# Reshaping a helical minibinder against a WXG100 protein

The starting design was a 91-residue helical minibinder set against a WXG100 family type VII secretion target from Lachnospiraceae.

Target sequence: MAYHDYNGRITIDDAAAARDIRKIKSAIEKLNDASNSMNQLLSVSSEIKGHTGNAIQSRAQEQKRQLDAMISNLNQTCNAINQTVQKYKRLDREVKAAIEAHR

Starting binder: MKRFERREREREREIREKLRNRKKYPEDEELVALAELKRVKKALREFEADLEELIPSPEEKEKGDEGGDAYNEATLKALKQNLEVAKELLE

Predicted complex (target, then binder):
């Protein structure tokens, strides 16, 4: 289960959160790749004349906006995970301090 | 009269027209646009695969995860919402 070592217990909780955050950040890099390719699509479509070029640009701009919103949302999710971990670490310290104060 | 200057200006004009005609092949821009769209879809499929690994299956939920989980239901909801948007973009 969990270690009762000061360092071991904190390390176990941090390791699980860090692993999940690394996986989410790896997925975000795939979205960054998609967003970069969408930028190239927008740049090239500006050279395609007429209604076809305008239609590609309009659709690509909307999709890029959605990609960038996903990236922002997932980064906020990573921040929320970190905040949850810090809350548990603070609570664990407060409980340990209360126990020691009664001894 | 400066006849060699007139011929040089004509040659420059011809070179410019050839360069202009190269740039008037919209097939090249359309091919690059298609290639970039394929790269977007490939990246989104890889994103889906990565994100699905983070979402427990219904069978994994039923077996129970008793504790130590670093993220909560709000995190899982955000992951599922992003997966749905990615699927819409891939249609």
């Amino acid at each position: 289960m969990a270690y009762h070592d000061y360092n071991g217990r904190i390390t176990i909780d941090d390791a699980a959160a860090a692993r999940d955050i690394r996986k989410i950040k790896s997925a975000i890099e795939k979205l960054n790749d998609a967003s970069n390719s969408m930028n190239q699509l927008l740049s090239v479509s500006s050279e395609i004349k007429g209604h076809t070029g305008n239609a590609i640009q309009s659709r690509a701009q909307e999709q890029k906006r959605q990609l960038d919103a996903m990236i922002s949302n997932l980064n906020q999710t990573c921040n929320a995970i970190n905040q949850t971990v810090q809350k548990y670490k603070r609570l664990d310290r407060e409980v340990k301090a209360a126990i020691e104060a009664h001894r | 009269m400066k006849r060699f200057e007139r011929r040089e200006r004509e040659r420059e004009r011809e070179i410019r027209e050839k360069l202009r005609n190269r740039k008037k092949y919209p097939e090249d821009e359309e091919l690059v646009a298609l290639a970039e769209l394929k790269r977007v879809k490939k990246a989104l499929r890889e994103f889906e695969a990565d994100l699905e690994e983070l979402i427990p299956s219904p069978e994994e939920k039923e077996k129970g995860d008793e504790g130590g989980d670093a993220y909560n239901e709000a995190t899982l909801k955000a992951l599922k919402q992003n997966l749905e948007v990615a699927k819409e973009l891939l249609e």

The binder's second and third helices lay along the target's helices. Binder Phe47 sat among target Ala27, Leu31, Met70 and Leu74, while binder Glu46 and Asp50 formed salt bridges with target Lys30. All structures and outcomes here were predicted by computer, and none was measured.

## 1. Leu44Tyr + Phe47Tyr

Predicted binding strength shrank sharply, and no reliable pose emerged. Binder Phe47 had occupied a nonpolar patch, while Leu44 only grazed target Leu31 and Leu67. Burying a hydroxyl at 47 may have been costly, though either tyrosine could have been responsible.

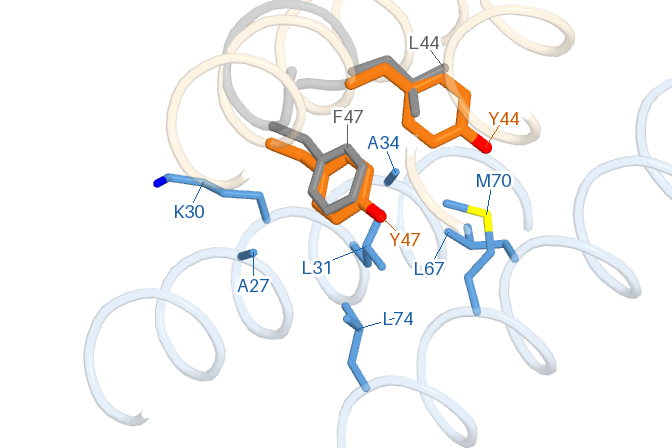
Phe47Tyr and Leu44Tyr near target Leu31, Leu67 and Met70, with old side chains gray, new ones orange and target residues blue. Dashes in these pictures mark polar contacts in a single prediction; the description keeps to bonds found in a majority of the models.

## 2. Leu44Ile + Ala70Ile + Leu79Lys

This mutant seemed, in the model, to bind far less strongly than the best design so far. Its placement was uncertain. Binder Leu79 had rested on target Ile24, a poor neighbor for a charged lysine. Branching at 44 or added bulk at loop residue 70, which had no steady contact, could also have mattered.

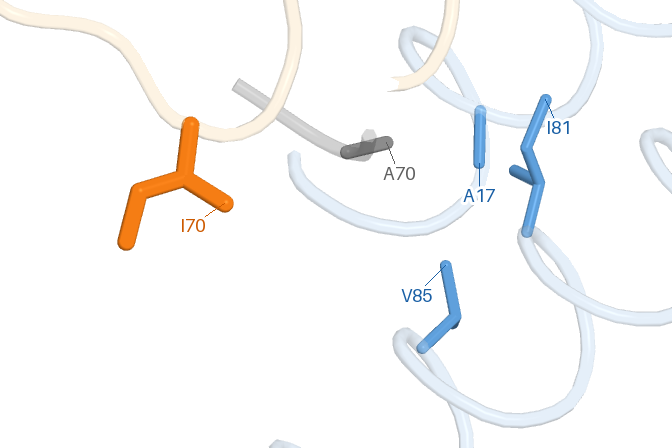
Ala70Ile overlaid on the earlier pose, near target Ala17, Ile81 and Val85.

## 3. Val32Leu + Arg39Asp + Glu46Tyr

The predicted outcome was a large loss of affinity. Binder Tyr46 still touched target Lys30 but could not keep the salt bridge. Binder Leu32 stayed on target Val44, and Asp39 remained marginal. Binder Glu36 lost its hydrogen bond to target Ser37, while Asp50 gained one to target Ser26. The lost polar pairings perhaps contributed.

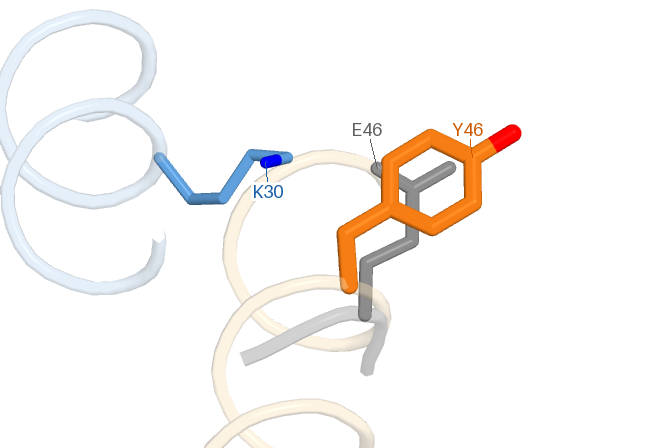
Glu46Tyr beside target Lys30.

## 4. Asn82Leu + Val85Ser

The computed verdict was a badly impaired binder without a dependable pose. Binder Asn82 had hydrogen-bonded to target Asn73 and lain against Met70 and Leu74, while binder Val85 also covered that methionine. The pair removed a polar group from one site and nonpolar cover from the other, and either might have hurt.

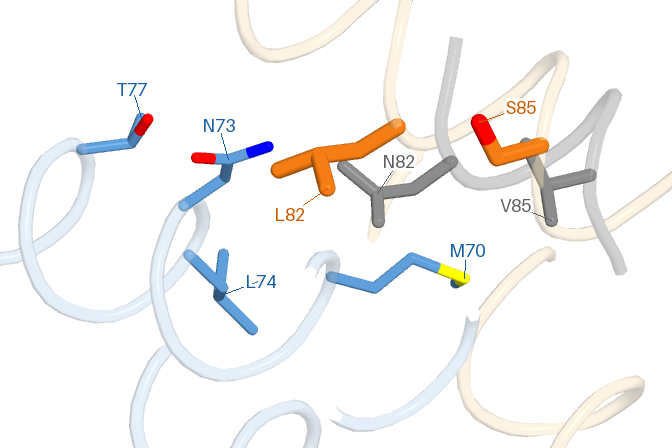
Asn82Leu and Val85Ser near target Met70, Asn73, Leu74 and Thr77.

## 5. Arg3Pro + Ala78Ser + Ala86Val

I'd call this mutant a predicted winner. Binder Ala78 had only brushed target Asn73 and Thr77, whereas serine hydrogen-bonded to both. A small hydroxyl plausibly suited that polar spot, although it was never tested alone. Binder Pro3 made no steady contact, and Val86 hardly reached target Met70. All three replacements were carried forward.

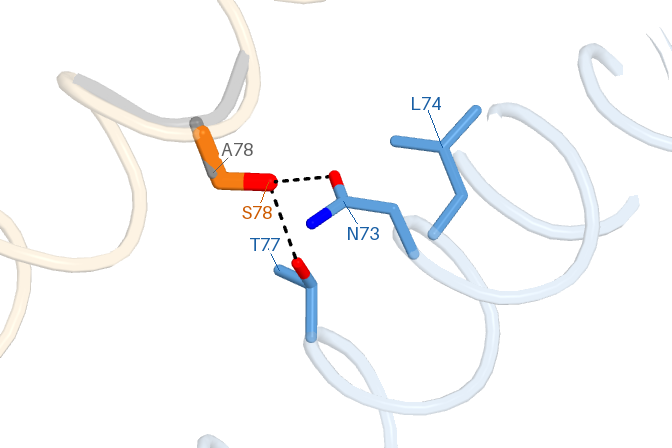
Ala78Ser beside target Asn73, Leu74 and Thr77.

## 6. Leu19Gln + Ala33Met + Leu89Phe

Modelled binding strength fell steeply. Binder Met33 reached target Val44, Ile48 and Ile56, well beyond alanine's light touch, and Phe89 added target Leu67. Binder Gln19 made no steady contact. However, binder Glu29 and Glu30 left target Ile48, and Ser78 lost its bond to target Asn73, suggesting that the added bulk disturbed the fit.

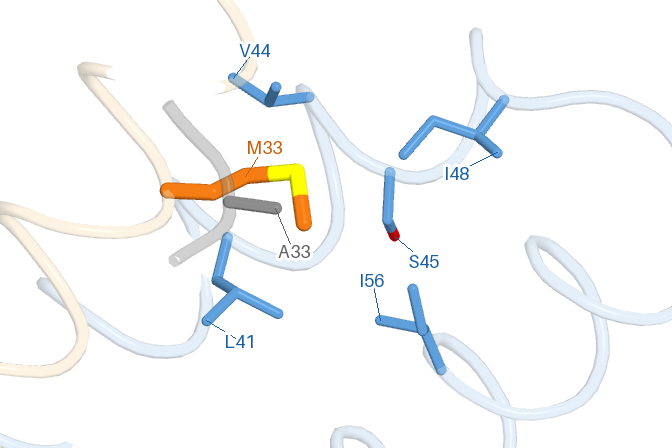
Ala33Met near target Leu41, Val44, Ile48 and Ile56.

## 7. Lys2Ala + Ala74Ile + Asn82Arg

This mutant appeared to bind much more weakly in the prediction, which gave no trustworthy pose. Of the binder residues replaced, only Asn82 had steadily touched the target. A long, charged arginine may have fitted poorly against target Met70 and Leu74.

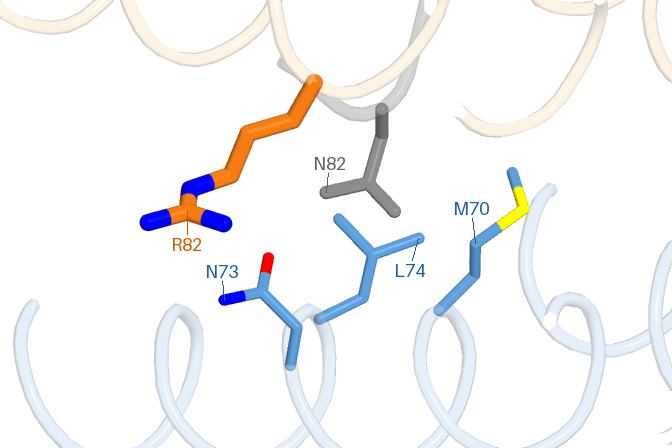
Asn82Arg overlaid on the earlier pose, near target Met70, Asn73 and Leu74.

## 8. Leu19Phe + Phe47Leu + Asp50Gln

A major loss of affinity was predicted, and the docking was unresolved. Leucine offered less surface than binder Phe47 for the nonpolar patch, and glutamine lacked the charge that paired binder Asp50 with target Lys30. Either could explain the result. Binder Leu19 had made no steady contact.

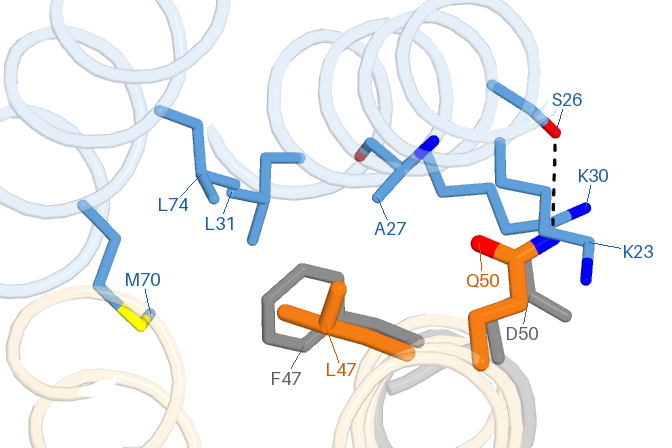
Phe47Leu and Asp50Gln near target Ala27, Lys30, Leu31 and Met70.

## 9. Ala43Leu + Gly67Ser

The modelled verdict was a roughly equivalent binder. Binder Leu43 kept alanine's contact with target Ala34 and added Asp33, while loop residue Ser67 skimmed the target's N-terminus. Binder Arg39 gained a hydrogen bond to target Ser37, but Leu44 and Thr75 lost packing. The changes may have cancelled out, and neither replacement was kept.

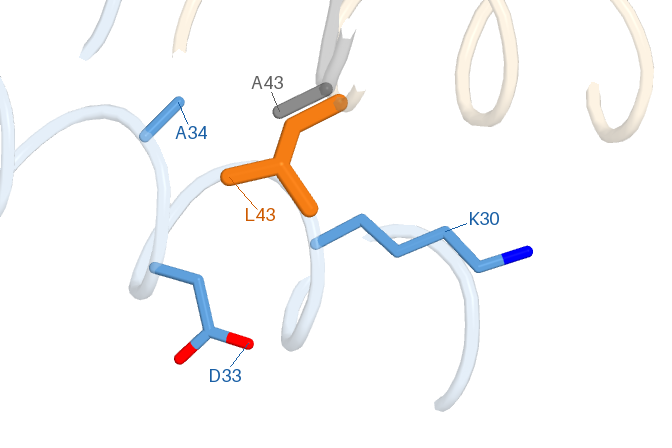
Ala43Leu near target Lys30, Asp33 and Ala34.

## 10. Glu36Gln + Ala43Lys + Leu44Ser

I'd call this combination neutral for predicted binding. Binder Gln36 added hydrogen bonds to target Ser37 and Gln40, and Lys43 formed a salt bridge with target Asp33. Meanwhile, binder Ser44 largely withdrew from target Ala34, and Ser78 and Asn82 lost their bonds to target Asn73. Gains and losses apparently balanced, so the best design so far stood.

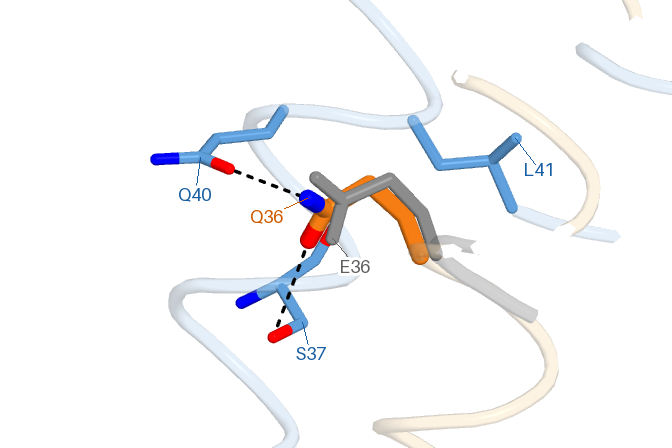
Glu36Gln beside target Ser37, Gln40 and Leu41.

## 11. Ala33Leu + Glu46Ile

Expected binding strength dropped heavily, with no credible pose. Binder Ala33 had sat lightly against target Leu41, Val44 and Ile48, and leucine, like methionine earlier, may have crowded that space. Isoleucine at binder position 46 also removed an acid beside target Lys30.

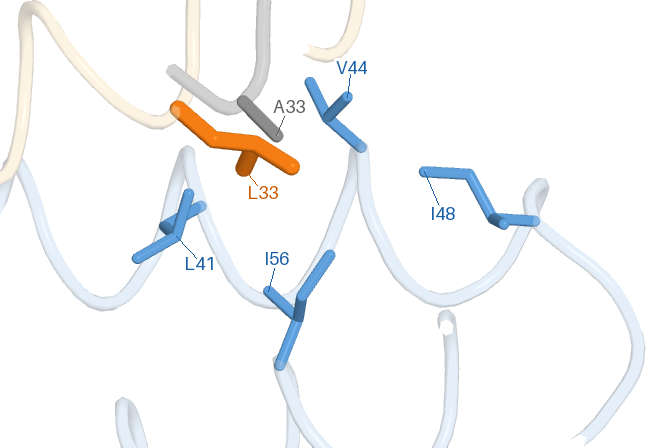
Ala33Leu near target Leu41, Val44, Ile48 and Ile56.

## 12. Ser57Glu + Pro58Leu

This mutant was predicted to bind more strongly than the best design so far. Neither original residue had a steady contact. Binder Glu57 now formed a salt bridge with target Lys23, while Leu58 only grazed target Asp20. Binder Lys61 also paired with that aspartate, and Ala70 met target Tyr88. Removing proline may have let the helix end settle into these pairings. Both replacements were kept.

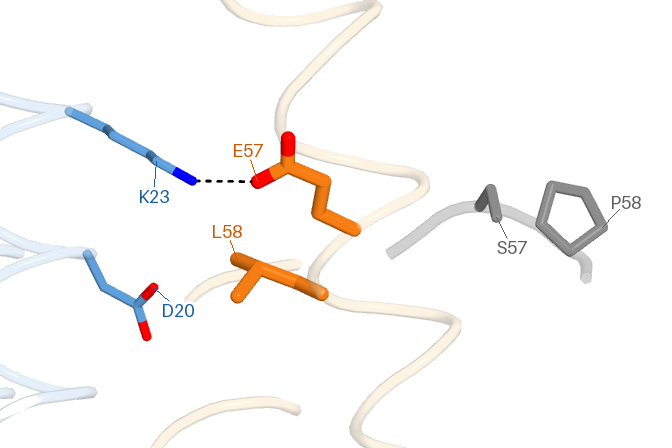
Ser57Glu and Pro58Leu near target Asp20 and Lys23, with the old binder overlaid on the new pose.

## 13. Tyr71Arg + Asn82Gln

The prediction was essentially no change in affinity. Binder Tyr71 had touched target Ala17 and Ile81 and hydrogen-bonded to Asp20. Arginine instead lay along target Ala80, Ile81 and Thr84. Binder Gln82 kept the packing on target Met70 and Leu74 but lost the bond to Asn73, so that bond looked dispensable here. Neither replacement was adopted.

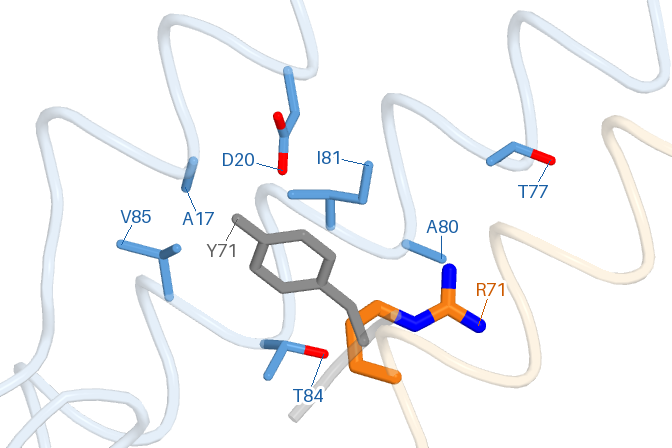
Tyr71Arg near target Ala17, Asp20, Ile81 and Thr84.

## 14. Leu44Tyr + Asp50Asn + Leu89Phe

The computed verdict was an impaired binder. Binder Tyr44 added packing on target Leu31 and Leu67 and a hydrogen bond to Gln63. However, binder Asn50 lost the salt bridge to target Lys30, which binder Glu46 picked up. Binder Phe89 left target Gln66, and Phe47 left target Met70. These losses may have outweighed tyrosine's wider reach.

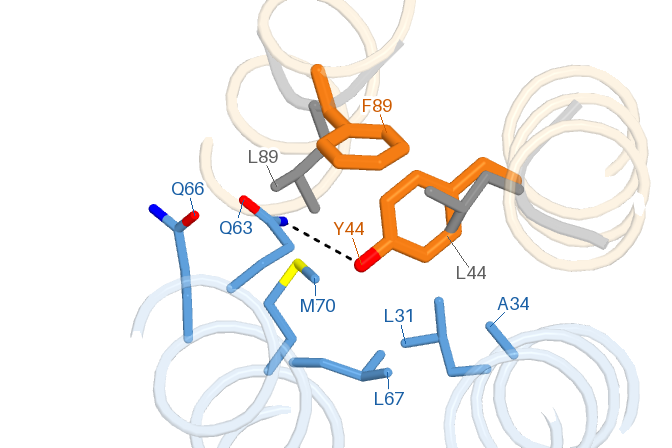
Leu44Tyr and Leu89Phe near target Leu31, Gln63, Gln66 and Leu67.

## 15. Thr75Tyr + Leu89Thr

I'd call this pair a heavy loser for predicted binding, and no convincing pose was found. Binder Thr75 had rested on target Thr77, where tyrosine may have been too large. Threonine was also shorter than binder Leu89, which had reached target Gln63 and Gln66.

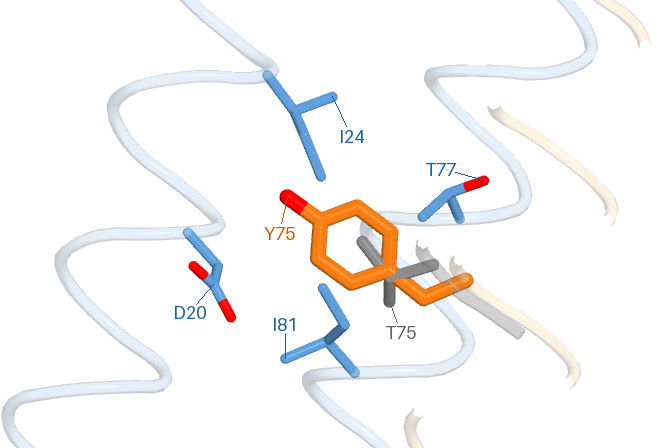
Thr75Tyr near target Asp20, Ile24, Thr77 and Ile81.

## 16. Arg39His + Tyr71Arg + Ala74Ile

Predicted binding strength declined. Binder His39 gained a hydrogen bond to target Ser37, and Ile74 made no steady contact. Binder Arg71 lay on target Ile81 and Thr84, giving up Ala17 and Asp20. Because that arginine had been tolerated in mutant 13, the contacts did not clearly explain the decline.

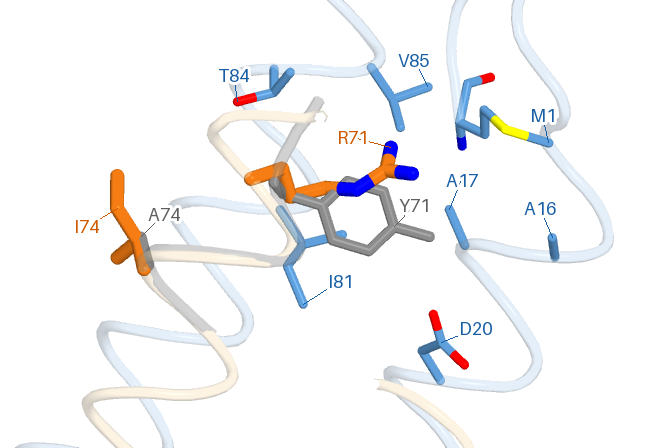
Tyr71Arg and Ala74Ile near target Ala17, Asp20, Ile81 and Thr84.

## What this target wants from a binder

The overall best was mutant 12, carrying Arg3Pro + Ser57Glu + Pro58Leu + Ala78Ser + Ala86Val. It had a confidently modelled interface and was predicted to bind far better than the starting design.

Final binder: MKPFERREREREREIREKLRNRKKYPEDEELVALAELKRVKKALREFEADLEELIPELEEKEKGDEGGDAYNEATLKSLKQNLEVVKELLE

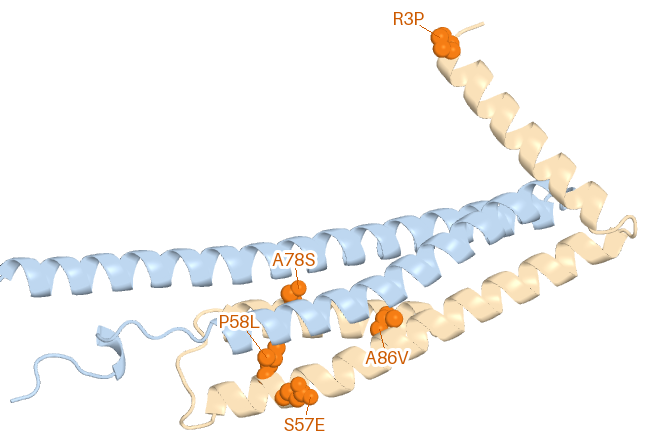
The final complex, with the target pale blue, the binder pale orange and side chains that differ from the start as orange spheres.

The predictions favored a nonpolar center, with binder Phe47 on target Ala27, Leu31, Met70 and Leu74, flanked by binder Val40 and Val85. They also favored matching charges alongside it: binder Asp50 with target Lys30, binder Glu57 with target Lys23, and binder Lys61 with target Asp20.

On the binder's third helix, they favored a small hydroxyl at 78 facing target Asn73 and Thr77, an amide at 82 and leucine at 89. Binder positions 36, 43 and 71 tolerated some variation without a predicted gain.

The changes to avoid, going by the predictions, were replacing binder Phe47, neutralizing Asp50, enlarging Ala33 or Thr75, and putting a charge at 79 or 82. Each came with other replacements, so these remain inferences. Extra contacts often failed to improve predicted binding when existing ones were lost.